# A minibinder for a Rickettsia DUF3168 domain-containing protein

Target sequence: MYHDFIYNLQLSLYKLLINDNEIKTKINKIYFSVVQDAKCPFLLVNILNVNNISTNVQNIMQLEFEICIFTNDKNRNIALSLASKISDKIEHHSFENVAGIKTNKIEFQTSQDLVSTKLVMNYQALLKQKIGV

Starting binder: SPARARSYRVTQVVVHVPRARLPALLEALERAARARGMRPSPANTPERRRYAVPDESRILLVYVFPAEDPSHLDVILYLLRRLPQ

Predicted starting complex, target first:
């Protein structure tokens, strides 16, 4: 039950991002785990939390994920451009078995290497419930 | 049934592995899961695996994902640990 929606969402996110020519040309790779040898610009997609919120009518699943944008741009223009494009893609795409996606936060954070620019886009996905197993 | 909130913290790990090494990795993962008291789902496939303790306080999800290099695979692990109330 739980493994199908995480896998399906992660695959759909990957396909949505890598199939956009503007995003594809601005990044080297999309990662799903911290990578030592990653070369900016790149994206990292993290699944953070899974919440099962059940009601008397149906089970409601929420999944918290983030897309991290890592760049070397001094003025943050590439990171902001990528963030705008990614936001438009996510807001307008109809994901299978997803009732909606809410943006929780978009913010710059200090990267561990202190050199790259890190922009974090945090999302909450509300999943359509399958009744039964 | 009344609403029951079950929150899980997710730890995501990716192992980049040559295709030839996948069976050994999957075997080692299953052995490690069993050592932690986890049981495999009857719906498991070679590419999508679930292991869970009976009370579902700890869940391991394993996905085999294509890598950009066709001689390699990315094996994605999600470790779900149930948060206290």
């Amino acid at each position: 039950m739980y493994h199908d929606f995480i896998y399906n969402l992660q695959l759909s996110l990957y396909k949505l991002l890598i199939n956009d020519n503007e995003i594809k040309t601005k990044i080297n790779k999309i990662y799903f785990s911290v990578v030592q040898d990653a070369k900016c610009p790149f994206l990292l997609v993290n699944i953070l939390n899974v919440n099962n919120i059940s009601t008397n009518v149906q089970n409601i699943m929420q999944l918290e994920f983030e897309i991290c944008i890592f760049t070397n741009d001094k003025n943050r223009n590439i990171a902001l451009s990528l963030a705008s494009k990614i936001s438009d893609k996510i807001e307008h795409h109809s994901f299978e078995n997803v009732a909606g996606i809410k943006t929780n936060k978009i913010e710059f954070q200090t990267s561990q290497d202190l050199v790259s620019t890190k922009l974090v886009m945090n999302y909450q996905a509300l999943l359509k419930q399958k009744i039964g197993v | 049934s009344p609403a029951r909130a079950r929150s899980y913290r997710v730890t995501q790990v990716v192992v980049h592995v040559p295709r030839a090494r996948l069976p050994a990795l999957l075997e080692a993962l299953e052995r490690a899961a069993r050592a932690r008291g986890m049981r495999p789902s009857p719906a498991n496939t070679p590419e999508r695996r679930r292991y869970a303790v009976p009370d579902e306080s700890r869940i391991l999800l394993v996905y085999v994902f294509p890598a950009e290099d066709p001689s390699h695979l990315d094996v994605i692990l999600y470790l779900l640990r149930r948060l206290p109330q």

Every structure and every effect on binding here was computed, not measured.

## The first strand and its surroundings

We began with R39Q, at a binder loop position that had no lasting contact with the target. The variant was predicted to perform like the running best, so the starting design stayed. Glutamine made no lasting contact either, which probably explains the tie.

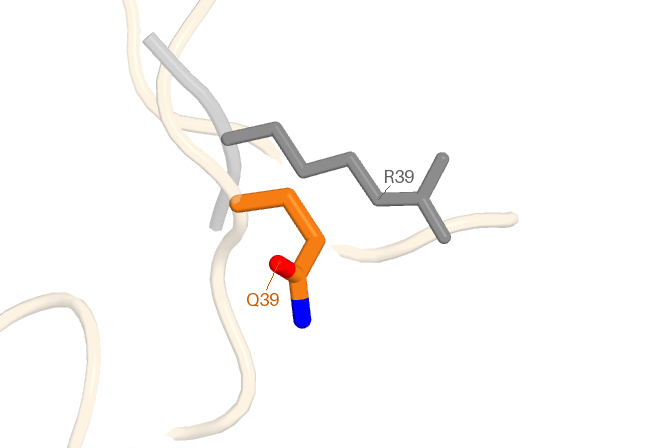
R39Q, with the old side chain gray and the new one orange; target residues, blue in close-ups, are too distant to appear. These views use one predicted model apiece and draw its polar contacts as dashes; the discussion ignores those that don't recur across predictions.

Round two was Y8F+L61Y. On the binder's first strand, Y8 paired its backbone with target V50; on the third, L61 lay against target H3. The variant was expected to come out level with the running best, and was not kept. F8 retained the pairing and leaned on target V50, while Y61 reached target H3 and I6, apparently to no net benefit.

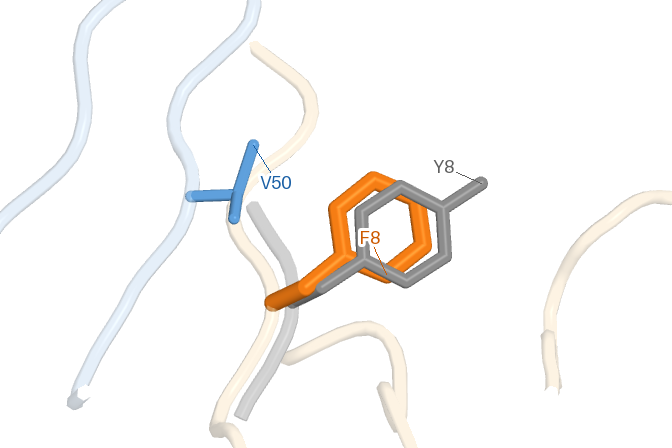
Y8F beside target V50.

Next came Y8E+V10F+Y63W+E68D. Y8 paired with target V50, V10 covered target I47, L48 and N49, Y63 met target H3 and Y7, and loop residue E68 grazed target K29. Predicted binding was weaker than for the running best. The binder could not be placed reliably, so no contact or single replacement could be blamed.

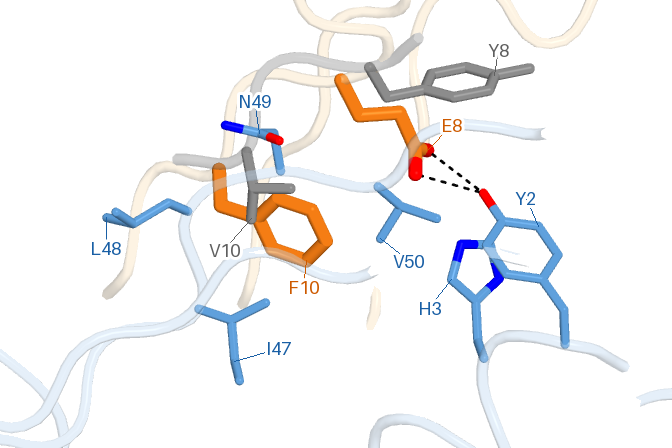
Y8E+V10F with target Y2, H3 and I47 through V50.

Round four brought A3N+I76T. Loop residue A3 rested on target S54, and I76, on the fourth strand, on target F32. Modelled binding was essentially unaffected, and the starting design stayed. N3 added a hydrogen bond to the backbone of target T55, while T76 left target F32; gain and loss may have cancelled.

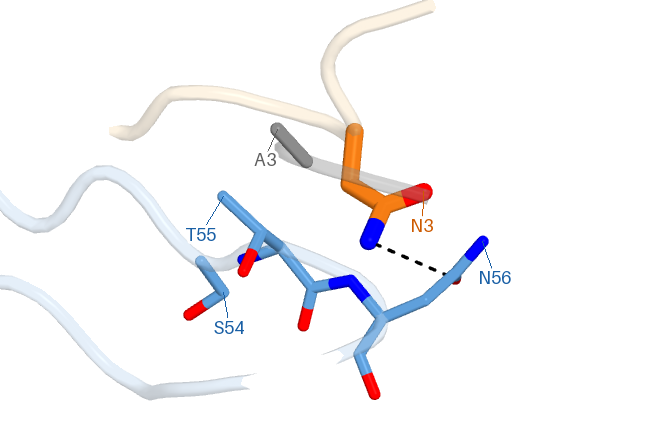
A3N near target S54, T55 and N56.

Round five was Q12M+Y63M. On the first strand, Q12 hydrogen-bonded to the backbone of target F32, V45 and I47, as Y63 did to that of target H3. The variant was predicted to underperform the running best. No trustworthy placement emerged. Methionine lacks those polar groups, which may have mattered, but the two effects could not be separated.

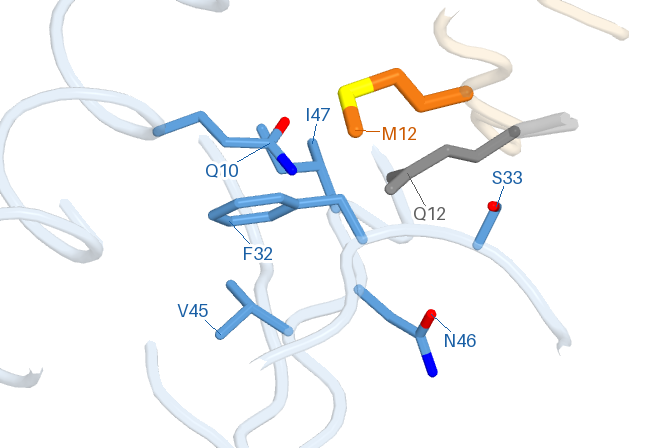
Q12M amid target Q10, F32, S33 and V45 through I47.

Then came Y8E+L61D+I76Y+Y78D. The first three positions met target V50, H3 and F32 respectively; Y78, on the fourth strand, touched target I6 and I47 and hydrogen-bonded to target Q10. This variant was expected to finish far behind the running best. Its placement was uncertain, though putting three acidic side chains near largely nonpolar surface was plausibly costly.

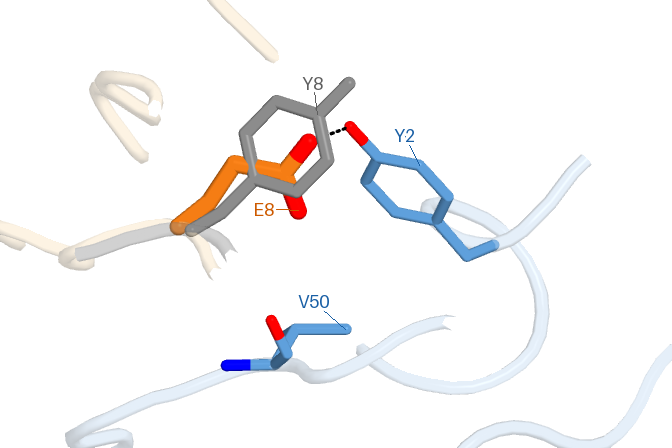
Y8E with target Y2 and V50.

## The strand ends, the loops and the second strand

Round seven was A5R, early in the first strand, where alanine only brushed target N52. This binder was predicted to bind more strongly, and became the running best. R5 lay against target I53, suggesting that arginine's long hydrocarbon stem supplied packing beyond alanine's reach.

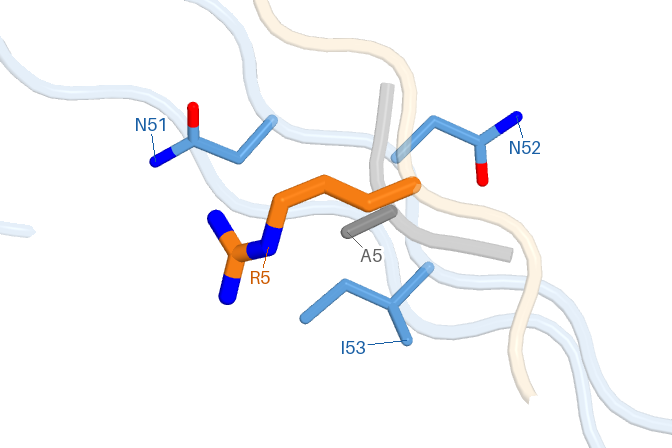
A5R beside target N51, N52 and I53.

Round eight added A43G+V53P, at two binder loop positions without persistent target contacts. Computed binding improved, and both replacements were carried forward. Neither new residue engaged the target, so direct contacts did not explain this. Flexible glycine or rigid proline may have adjusted the fold.

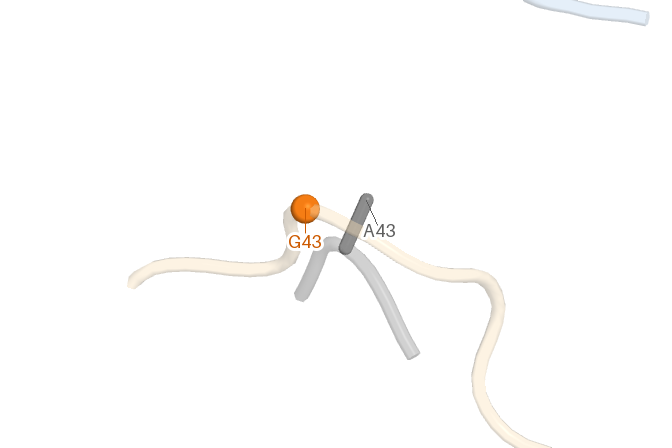
A43G, with no target residue near enough to draw.

In R5N+V13G, R5 had rested on target I53, while V13 had skimmed target S33. The variant was predicted to underperform the running best. N5 and G13 kept those same contacts. Glycine may have loosened the first strand, although the shorter, polar asparagine could also have contributed.

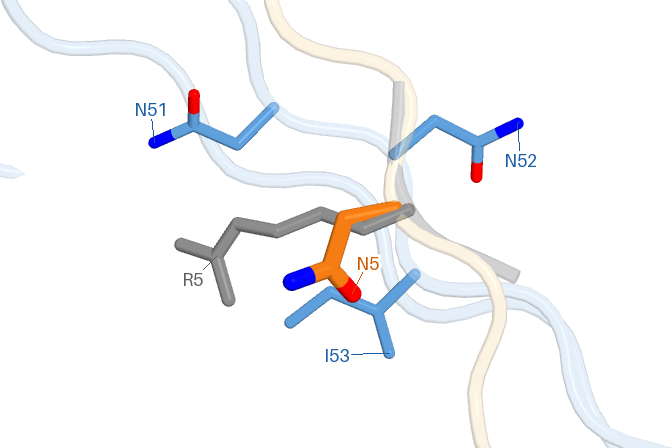
R5N beside target N51, N52 and I53.

Round ten was V14I+R50G. V14 touched target F32 and made a backbone hydrogen bond to target S33; R50, on the second strand, touched target M1. The variant was expected to fall behind the running best. I14 lay against target F32 and S33, but G50 lost touch, and binder Q12 lost contacts with target N46 and I47. Either replacement might have disturbed the fit.

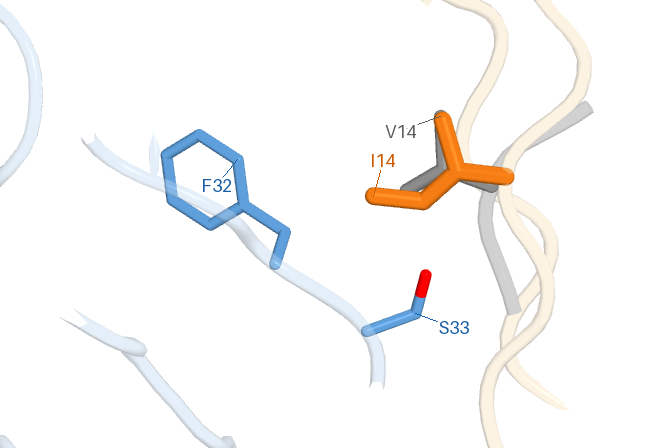
V14I with target F32 and S33.

R48P stood alone, at a second-strand arginine that formed a salt bridge with target D4. Predicted binding was weaker than for the running best. P48 touched target H3, but the charge pair was gone. That loss was a likely cause, perhaps compounded by proline's poor fit in strands.

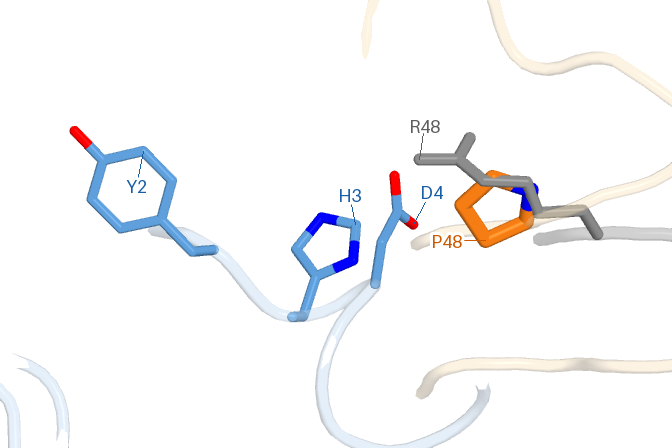
R48P near target Y2, H3 and D4.

## The sheet against the target's helix and strand

Round twelve combined Q12S+V13A+P42L+Y63F. Q12 bonded to the backbone of target F32, V45 and I47, V13 grazed target S33, and loop residue P42 had no regular partner. Y63 by then touched target D4 and Y7, hydrogen-bonding to the former.

Modelled binding improved, and all four replacements entered the running best. S12 hydrogen-bonded to target S33, and F63 settled against target I6 and Y7, while A13 and L42 gained nothing. A small polar residue may have suited the target's loop, and a plain aromatic ring its helix, but this round isolated neither.

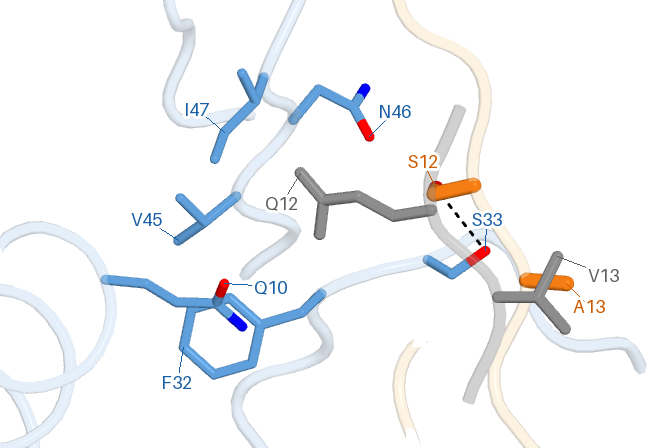
Q12S+V13A amid target Q10, F32, S33 and V45 through I47.

Next was R5V+V10F. R5 lay on target I53; V10 covered target I47 through N49 and paired its backbone with target L48. The variant was expected to come out ahead, and became the running best. V5 still touched target I53, and F10 kept the old contacts while reaching target V50 and L63. The ring plausibly filled a hydrophobic patch, and valine suits strands, so either could have helped. V10F had also appeared in round three, with different companions and a different result.

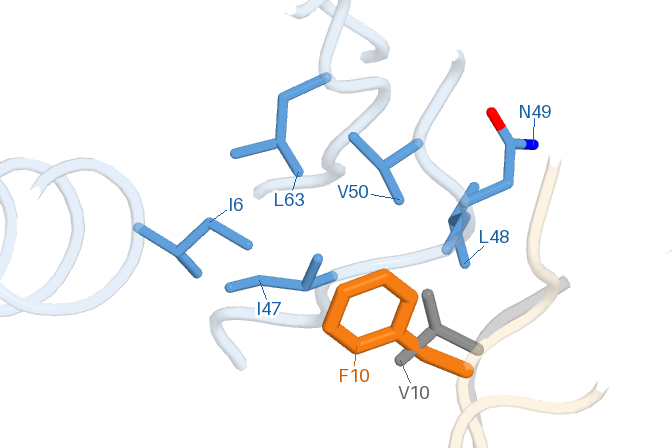
V10F with target I6, I47 through V50, and L63.

Round fourteen, V5R+F63Y, restored two earlier residues where V5 touched target I53 and F63 touched target I6 and Y7. The variant was predicted to underperform the running best by a wide margin. R5 still met target I53, and Y63 added hydrogen bonds to the backbone of target H3 and Y7, but binder F10 lost target L63 and binder N44 lost its bond to target H3. Accommodating the hydroxyl may have shifted the interface, though arginine could have shared the blame.

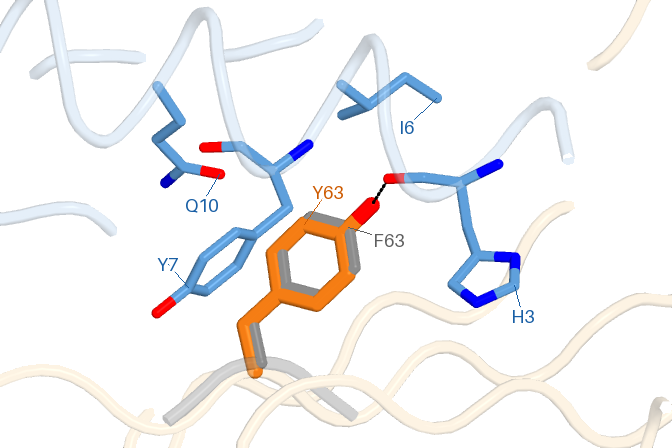
F63Y against target H3, I6, Y7 and Q10.

Then came V5S+R6W. V5 rested on target I53, and R6 paired its backbone with target N52. This binder was predicted to bind about as strongly as the running best, and was not kept. S5 bonded to the backbone of target S54, while W6 retained the pairing and spread over target Y2, V50, N52 and M61. Losses elsewhere, including binder R4's pairing with target S54, may have offset those gains.

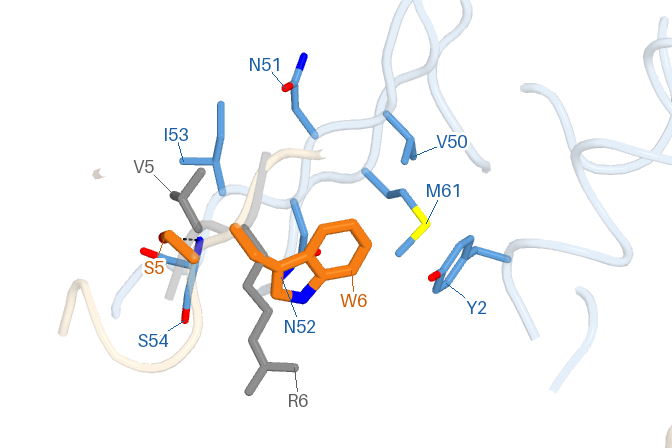
V5S+R6W with target Y2, V50 through S54, and M61.

Round sixteen was S12Q alone, where serine hydrogen-bonded to target S33. Computed binding suffered, so serine stayed. Q12 bonded to target N46 instead, without recovering its earlier backbone partners. In this setting, the shorter side chain seemed to fit the target's loop better.

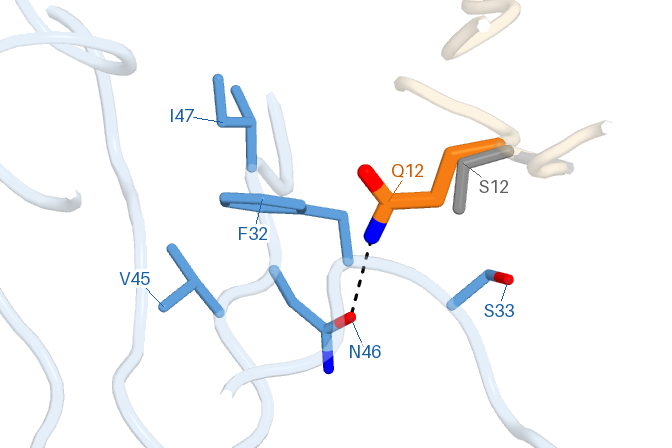
S12Q near target F32, S33 and V45 through I47.

## The whole interface

The overall best came from round thirteen. It carried A5V+V10F+Q12S+V13A+P42L+A43G+V53P+Y63F, had a confidently modelled interface, and ranked far above the start in the predictions.

Its sequence: SPARVRSYRFTSAVVHVPRARLPALLEALERAARARGMRPSLGNTPERRRYAPPDESRILLVFVFPAEDPSHLDVILYLLRRLPQ

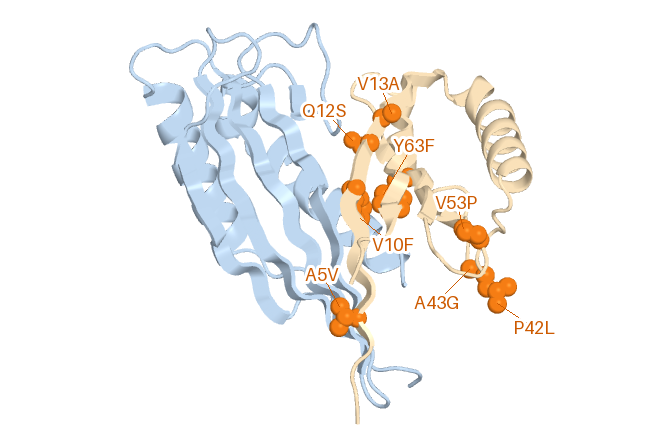
The final complex, target pale blue and binder pale orange, with side chains that differ from the start as orange spheres.

So what did this target want? The predictions favored a first strand whose positions 4, 6, 8 and 10 paired their backbones with target S54, N52, V50 and L48. Along it, they favored a side chain at 5 that could pack on target I53, phenylalanine at 10 reaching target V50 and L63, and serine at 12 beside target S33.

Facing the target's helix, they favored binder R48 paired with target D4, and aromatic rings at binder 63, 65 and 78, with phenylalanine the apparent preference at 63. Nonpolar binder V14 and I76 covered target F32. Only positions 5, 12 and 48 among these were varied alone, so the other preferences were less certain.

The predictions disfavored proline at 48, a return to glutamine at 12, and combinations that put glycine into the binder's strands or acidic residues against the target's nonpolar surface.